Antibody variants against a bacterial TusA-related sulfurtransferase

Target sequence: MAIHYLDMLGEICPHPLHMAQAKMDKLKSGDVLVIESDFSRSVRNLLAWADKQGYKFDVEEVEKGIWQVKITKC

Starting antibody Fv, with VH and VL each numbered sequentially: VH: QVQLQETGGGLVQPGGSMKISCVTSGFTYKFRPMSWVRQSPGKGLEWVAEIIKFINLITTYYAPSVKGRFTVSRDDSQNMVYLQMNNLRAEDTGIYYCAQKKSFKYGMDYWGQGTTVTVSS VL: DIVLTQTPLTLPVSPGQRATISCRASQSLDDFGDIYLNWYQQKPGQPPKLLVHAASKLASGVPARFSGSGSGTDFTLTIHPVEPEDFATYYCQQTTDYPLTFGGGTKLEIK

Predicted starting complex, target first:
């Protein structure tokens, strides 16, 4: 299990989803992508996309207006 | 607002062990990365270790020079970050700073004053 | 590991002049439009102080006479005009990938 990070602070749609897809395509099964975002719409889109892909995910607002999203490639 | 203070430095013999601590005062930022950075006299800065908390995942990273000998850990209930240093060598001598990053890929915007570790026979 | 090479090692300047410090990375520090290069100032007996993050963004409270620029592998910190309080050692740092690494430092000295 390798852990990869994607900093999306200051990123707006549609770039965040494209960035996440590009990163996940390079990962192996069981690898984890952790994303930090300050744009709630991007977080919602990421979770919807991850759910559609069958990936496991967690999300937490770690500071006001900042979210961490954890996505596990299945 | 955030203040960091290192403690626990001192003199230790080669091959010995030492644990140094970093206490955070002020508002707690448990999800911000915490790093240890060292500096020997007349030399530059060397990143040593980092501990990051992502939701329910705690991840640690180490510089190659200390991997297998040093362990970084945290106790969020006491606002403490620790660096356990085993099998110490002369080249481990220096001032050890703890630092907080705004996020895992950003710069270190809060630093402690440092604690000195001296490894000498 | 990403190696950062700073030049010059020592930079003598007079107050009021321009100082230019270079940092060269062994591989690109760009990642999806973000640049993970930071600059720090350190005075004797003090911890480092963050000056610039993301290659060009000034940290809070840093005077406008400091500026960062660059992308890819080549980065510059510029101080213009140099003030007496600016004589210190400057370090670049990359946070693109682990292990995190610093440049060797540039000592800005009074000429």
């Amino acid at each position: 299990m390798a852990i990869h990070y994607l900093d999306m602070l200051g990123e707006i749609c549609p770039h965040p989803l494209h960035m996440a897809q590009a990163k996940m395509d390079k990962l192996k099964s069981g690898d984890v992508l952790v994303i930090e975002s300050d744009f709630s719409r991007s977080v919602r889109n990421l979770l919807a996309w991850a759910d559609k892909q069958g990936y496991k995910f967690d999300v937490e607002e770690v500071e006001k207006g900042i979210w961490q999203v954890k996505i596990t490639k299945c | 607002q955030v203040q960091l203070q290192e403690t626990g430095g001192g003199l230790v013999q080669p091959g010995g062990s030492m644990k140094i601590s970093c206490v955070t005062s002020g508002f707690t930022y448990k999800f911000r990365p915490m790093s240890w950075v060292r500096q020997s006299p007349g030399k530059g800065l060397e990143w040593v270790a980092e501990i990051i908390k992502f939701i329910n995942l705690i991840t640690t990273y180490y510089a190659p020079s200390v991997k297998g000998r040093f362990t970084v850990s945290r106790d969020d209930s006491q606002n403490m970050v620790y660096l356990q240093m085993n099998n110490l060598r002369a080249e481990d001598t220096g001032i050890y700073y703890c630092a907080q990053k705004k996020s895992f890929k950003y710069g270190m915007d809060y630093w402690g004053q440092g604690t000195t570790v001296t490894v000498s026979s | 590991d990403i190696v950062l090479t700073q030049t010059p090692l020592t930079l003598p300047v007079s107050p009021g002049q321009r100082a230019t410090i270079s940092c060269r990375a062994s591989q690109s520090l760009d990642d999806f439009g973000d640049i993970y290069l930071n600059w720090y100032q350190q005075k004797p007996g003090q911890p480092p102080k963050l000056l610039v993050h993301a290659a060009s963004k000034l940290a809070s409270g840093v005077p406008a006479r400091f500026s960062g620029s660059g992308s890819g592998t080549d980065f510059t910190l510029t101080i213009h005009p140099v003030e007496p309080e600016d004589f210190a050692t400057y370090y670049c740092q990359q946070t693109t990938d682990y292990p995190l690494t610093f440049g060797g430092g540039t000592k800005l000295e009074i000429k």

All structures here are computed, and each effect on binding is a prediction, not a measurement.

1. What do VH F104Y and Y106V, both in CDR-H3, do to the starting design? Result: Predicted binding is essentially unchanged. VH F104 packs against target Y5 and L6, whereas tyrosine keeps only Y5. Valine drops the glancing contact of VH Y106 with target D7, and the salt bridge from VL D31 to target K23 also goes. The start remains the working design.

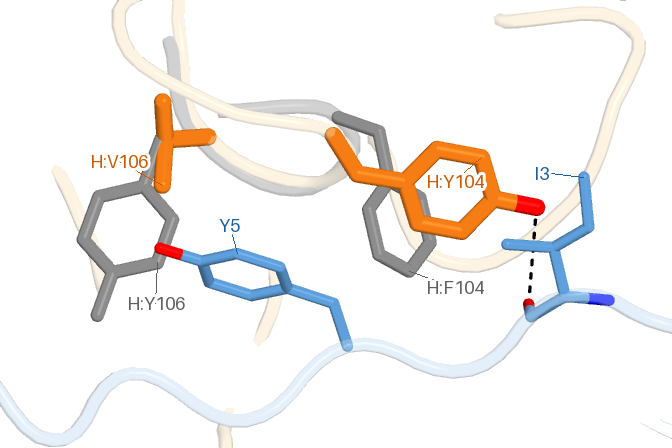
VH F104Y and Y106V near target I3 and Y5, with old side chains gray, new ones orange and target residues blue. Dashes in these pictures mark polar contacts in a single prediction; only those that persist from model to model count as bonds in the text.

2. How does CDR-H3 respond to VH S103L and F104D? Result: The variant is predicted to bind worse and is set aside. VH S103 only grazes target D7, L9 and E36, and the variant has no reliable pose. Replacing the ring at VH 104 with a carboxylate plausibly sacrifices packing and puts negative charge near acidic residues.

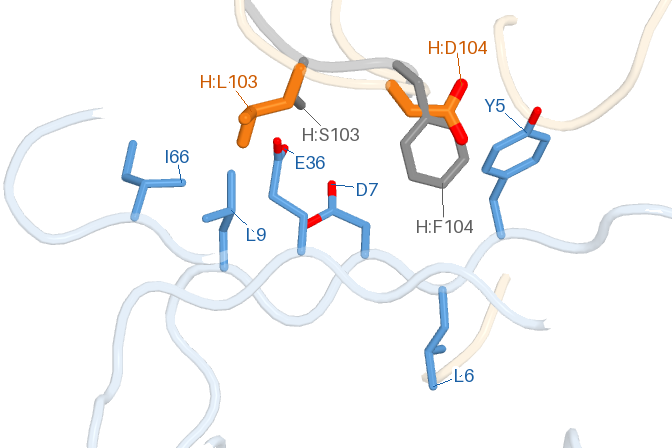
VH S103L and F104D overlaid on the earlier pose, near target Y5, L6, D7 and E36.

3. What about VH I55V and L57N in CDR-H2, together with VH F104R? Result: This combination comes out behind in the prediction. VH I55 lies against target strand residues D58, V59, E60 and Q68, while VH L57 brushes target I3 and K70. The variant cannot be placed with confidence, but a shorter side chain at 55 and a charged one at 104 could each weaken packing.

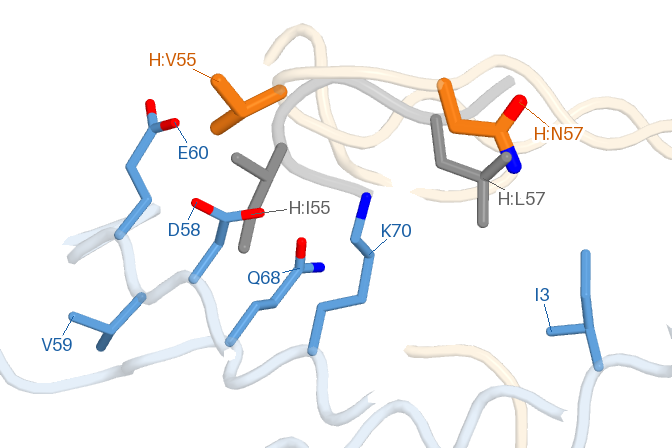
VH I55V and L57N overlaid on the earlier pose, near target I3, E60, Q68 and K70.

4. Suppose VH F104R comes instead with VH F31V, in CDR-H1, and VH I55G? Result: The predicted effect is negative, and the binding position becomes uncertain. VH F31 rests on target E60 and V62, so all three substitutions alter packing residues. Their individual costs cannot be separated.

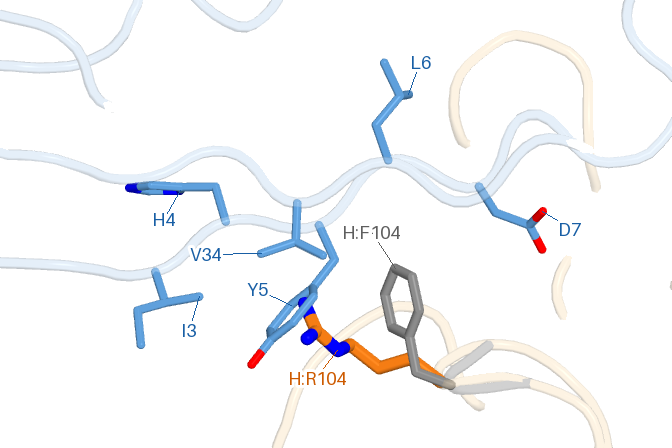
VH F104R overlaid on the earlier pose, near target Y5, L6, D7 and V34.

5. How does VH I55G fare alongside VH K102D and K105P in CDR-H3? Result: The variant is less likely to bind, by the model, and settles into no clear pose. VH K102 has no lasting target contact, and VH K105 just reaches target Y5 and D7. Glycine removes the isoleucine's packing surface, though proline might also distort CDR-H3.

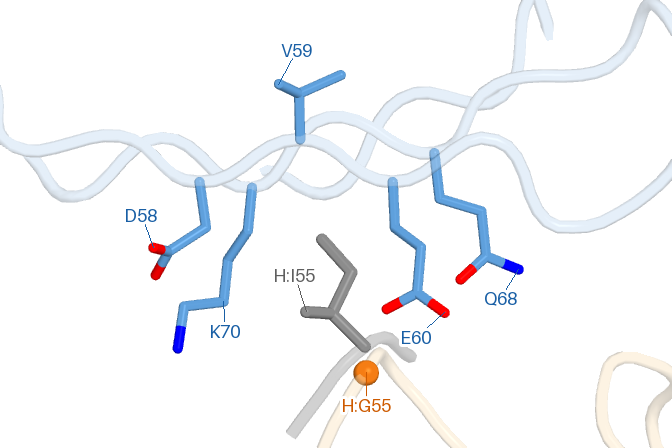
VH I55G overlaid on the earlier pose, near target D58, V59, E60 and Q68.

6. What follows from VH I55Q and T59E, both in CDR-H2? Result: The pair is computed to be unfavorable, so the start is still the working design. VH T59 sits at the edge of target I3 and Y5. With no dependable pose, one can only infer that a polar amide substitutes poorly for isoleucine, or that glutamate is awkward beside those largely nonpolar residues.

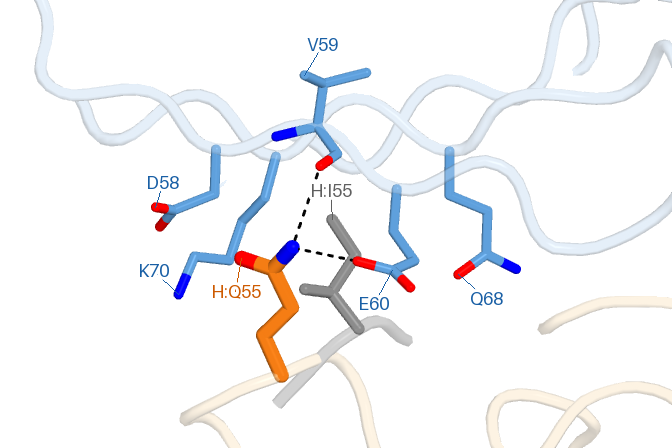
VH I55Q near target D58, V59, E60 and Q68.

7. What happens with VH F31N in CDR-H1 and VH F54I in CDR-H2? Result: The variant is predicted to bind far better and becomes the working design. VH N31 keeps the contact with target V62 but gives up E60. VH 54 shifts from target V34 and Q68 to Y5 and V34. New hydrogen bonds join VH T59 to target Y5, and VH S103 to target D7 and E36. Removing two bulky rings may let the loops sit more closely on the strands.

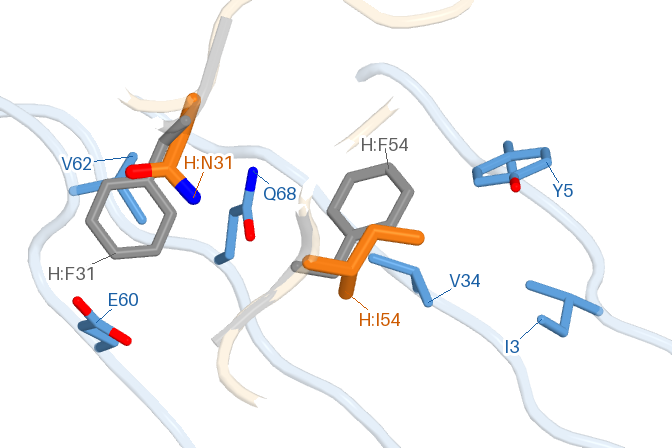
VH F54I and F31N near target Y5, V34, V62 and Q68.

8. Where do VH T28A, VH I55A and VL F32H lead? Result: They come out far behind in the prediction and are dropped. In the working design, VH T28 touches target E63, VH I55 adds a backbone hydrogen bond to target Q68 to its packing, and VL F32 covers target helix residues A22 and K23. The variant has no trustworthy pose, perhaps because three contact sites are trimmed together.

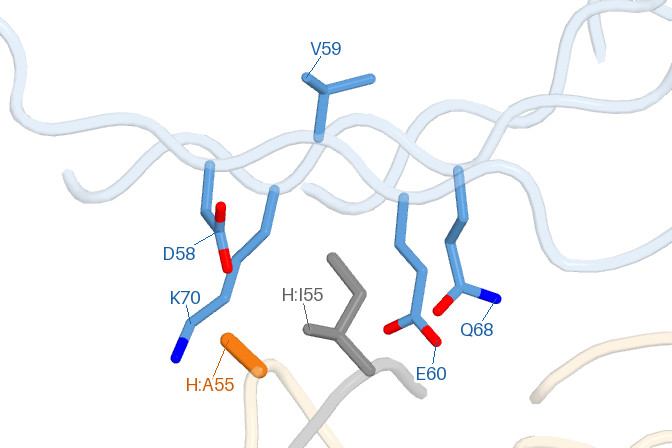
VH I55A near target D58, V59, E60 and Q68.

9. What if VH N31F and I54F restore the phenylalanines, with VL D34N added in CDR-L1? Result: The predicted effect is negative. VL N34 replaces an aspartate lying near the similarly charged target E11, and hydrogen bonds to the backbone of target D7. The rings regain target E60 and Q68, but VH I52, T59 and Y61 lose their contacts with target Y5. The rings may crowd these neighbors out, so the working design stands.

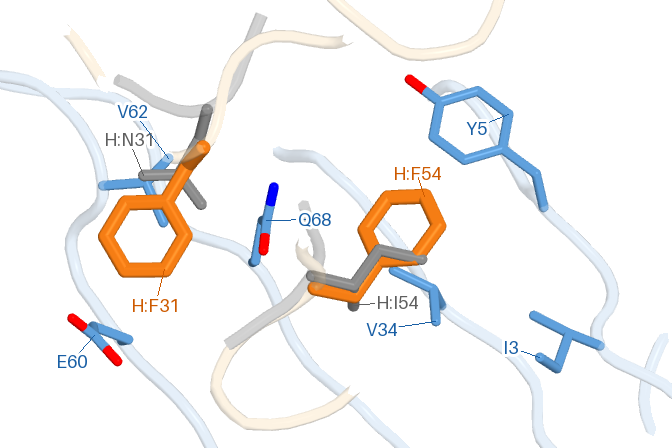
VH I54F and N31F near target Y5, V34, E60 and Q68.

10. How do VH I54R, VL F32L and VL D34E compare? Result: This variant is much less likely to bind, by the model, and its placement is unresolved. Arginine brings charge to the patch formed by target Y5 and V34, leucine removes the ring on the target helix, and glutamate retains negative charge near target E11. Any of these could contribute.

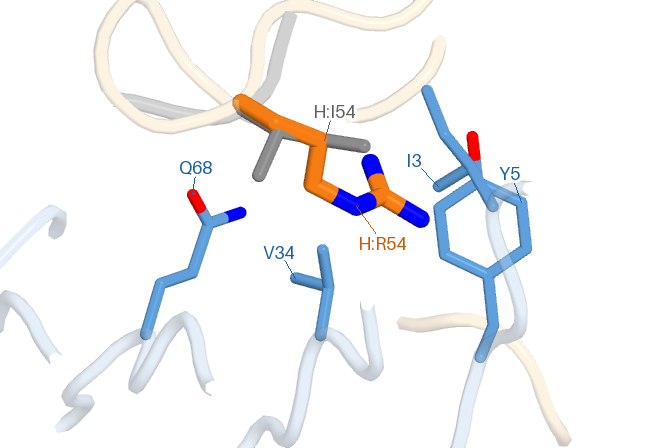
VH I54R near target I3, Y5, V34 and Q68.

11. What comes of VH L57D with VL D31E and D34K? Result: The variant comes out ahead in the prediction and is the new working design. VH D57 trades packing on target I3 for a salt bridge to target K70, and VL E31 preserves the bridge to target K23. VL K34 replaces a like-charge pairing with salt bridges to target D7 and E11, and hydrogen bonds to the backbone of target L9. Better charge matching probably outweighs the lost hydrogen bonds from VH T59 to target Y5 and VH S103 to target D7.

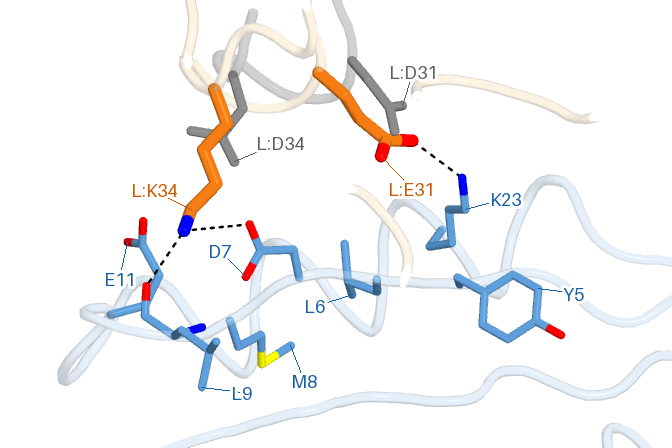
VL D34K and D31E near target D7, L9, E11 and K23.

12. And VH I54F with VH D57L and VL K34N? Result: The variant is predicted to bind much worse and is not kept. VH L57 packs on target I3 and K70 without a salt bridge, and VL N34 only skims target D7 and M19. VH F54 touches more residues, including target I35, V69 and K70, but leaves Y5. Broader packing apparently does not compensate for the lost charge pairs and Y5 contact.

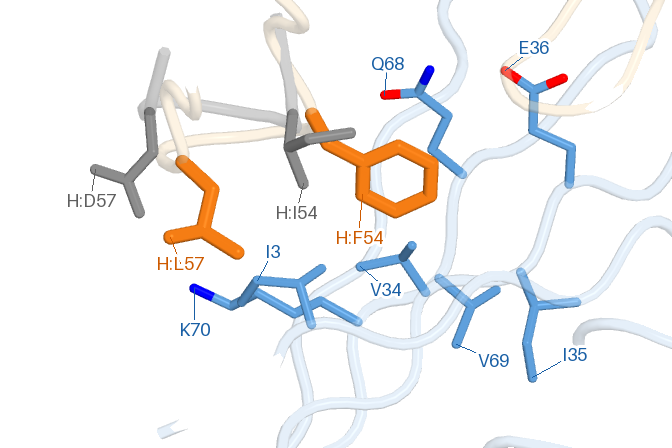
VH I54F and D57L near target I3, V34, Q68 and K70.

13. What is the effect of VH Y29D in CDR-H1 with VH I52W and D57Y? Result: The set is computed to be strongly unfavorable and is discarded. VH 29 goes from packing on target E63 to facing it with a like charge. VH Y57 exchanges the bridge to target K70 for packing on M1 and I3. VH W52 keeps target Y5 and reaches E36, but VH I55 loses its backbone hydrogen bond to target Q68. Poorer electrostatics and added bulk are both plausible causes.

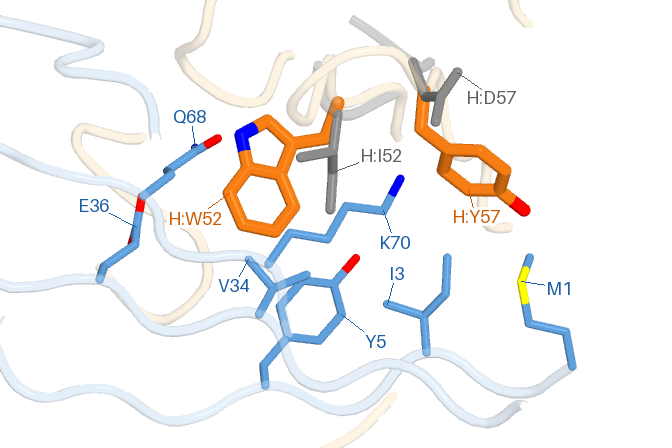
VH I52W and D57Y near target M1, I3, Y5, E36 and K70.

14. What do VH N56S in CDR-H2 and VH Y106G in CDR-H3 bring? Result: The variant is more likely to bind, by the model, and takes over as the working design. VH N56 grazes target E60 and VH Y106 packs on target L9, yet neither replacement makes steady contact. VH N31 gains a hydrogen bond to target Q68, and the bond to target E36 passes from VH S103 to the backbone of VH F104. The benefit may be indirect, through loop adjustment.

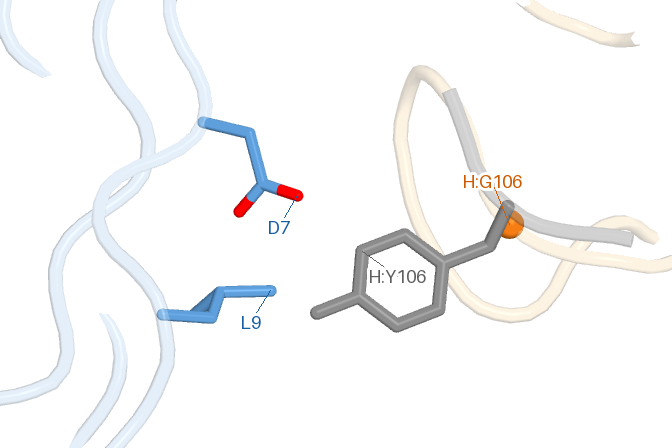
VH Y106G near target D7 and L9.

15. How do VH K102L and D109E, both in CDR-H3, play out? Result: The predicted effect is neutral, and the working design stays. Neither position holds a target contact before or after, which fits the outcome, although VH N31 picks up a backbone hydrogen bond to target Q68.

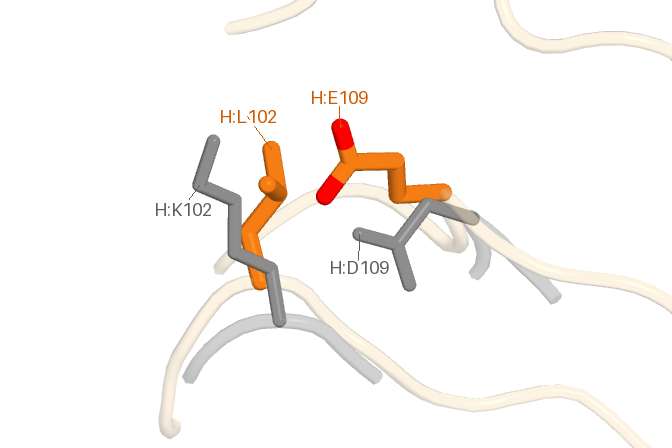
VH K102L and D109E, with no target residue close enough to draw.

The best design overall is variant 14, which has a confidently modelled interface and is predicted to bind far better than the start. It carries VH F31N, F54I, N56S, L57D and Y106G, plus VL D31E and D34K.

Final sequence: VH: QVQLQETGGGLVQPGGSMKISCVTSGFTYKNRPMSWVRQSPGKGLEWVAEIIKIISDITTYYAPSVKGRFTVSRDDSQNMVYLQMNNLRAEDTGIYYCAQKKSFKGGMDYWGQGTTVTVSS VL: DIVLTQTPLTLPVSPGQRATISCRASQSLDEFGKIYLNWYQQKPGQPPKLLVHAASKLASGVPARFSGSGSGTDFTLTIHPVEPEDFATYYCQQTTDYPLTFGGGTKLEIK

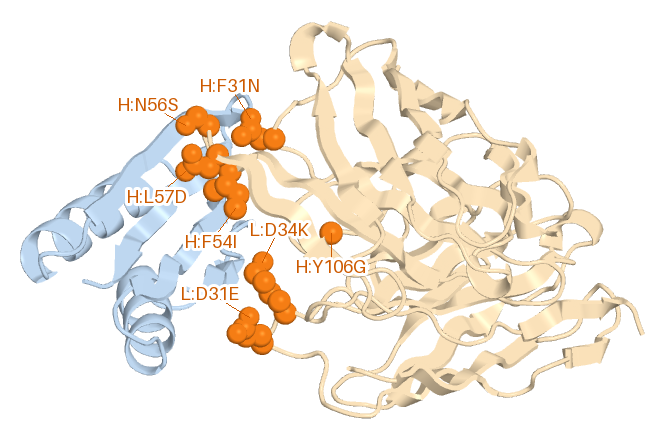
The final complex, with the target pale blue, the binder pale orange and side chains that differ from the start as orange spheres.

What does this target want from a binder? Because the substitutions come in groups, the lessons for single positions are inferences. The predictions favor nonpolar packing on its strands: VH I52, I54 and F104 around target Y5, with VH Y61 adding a hydrogen bond, and VH I55 across target D58 to E60 and Q68. They favor a compact polar residue at VH 31, small residues at VH 56 and 106, and an aromatic ring at VL 32 against the helix.

Around this core, they favor complementary charges: VH R32 with target E63, VH D57 with target K70, VL E31 with target K23, and VL K34 with target D7. They disfavor combinations that replace VH I55, put charge at VH 104, put phenylalanine or arginine at VH 54, or place acidic side chains beside target E11 or E63.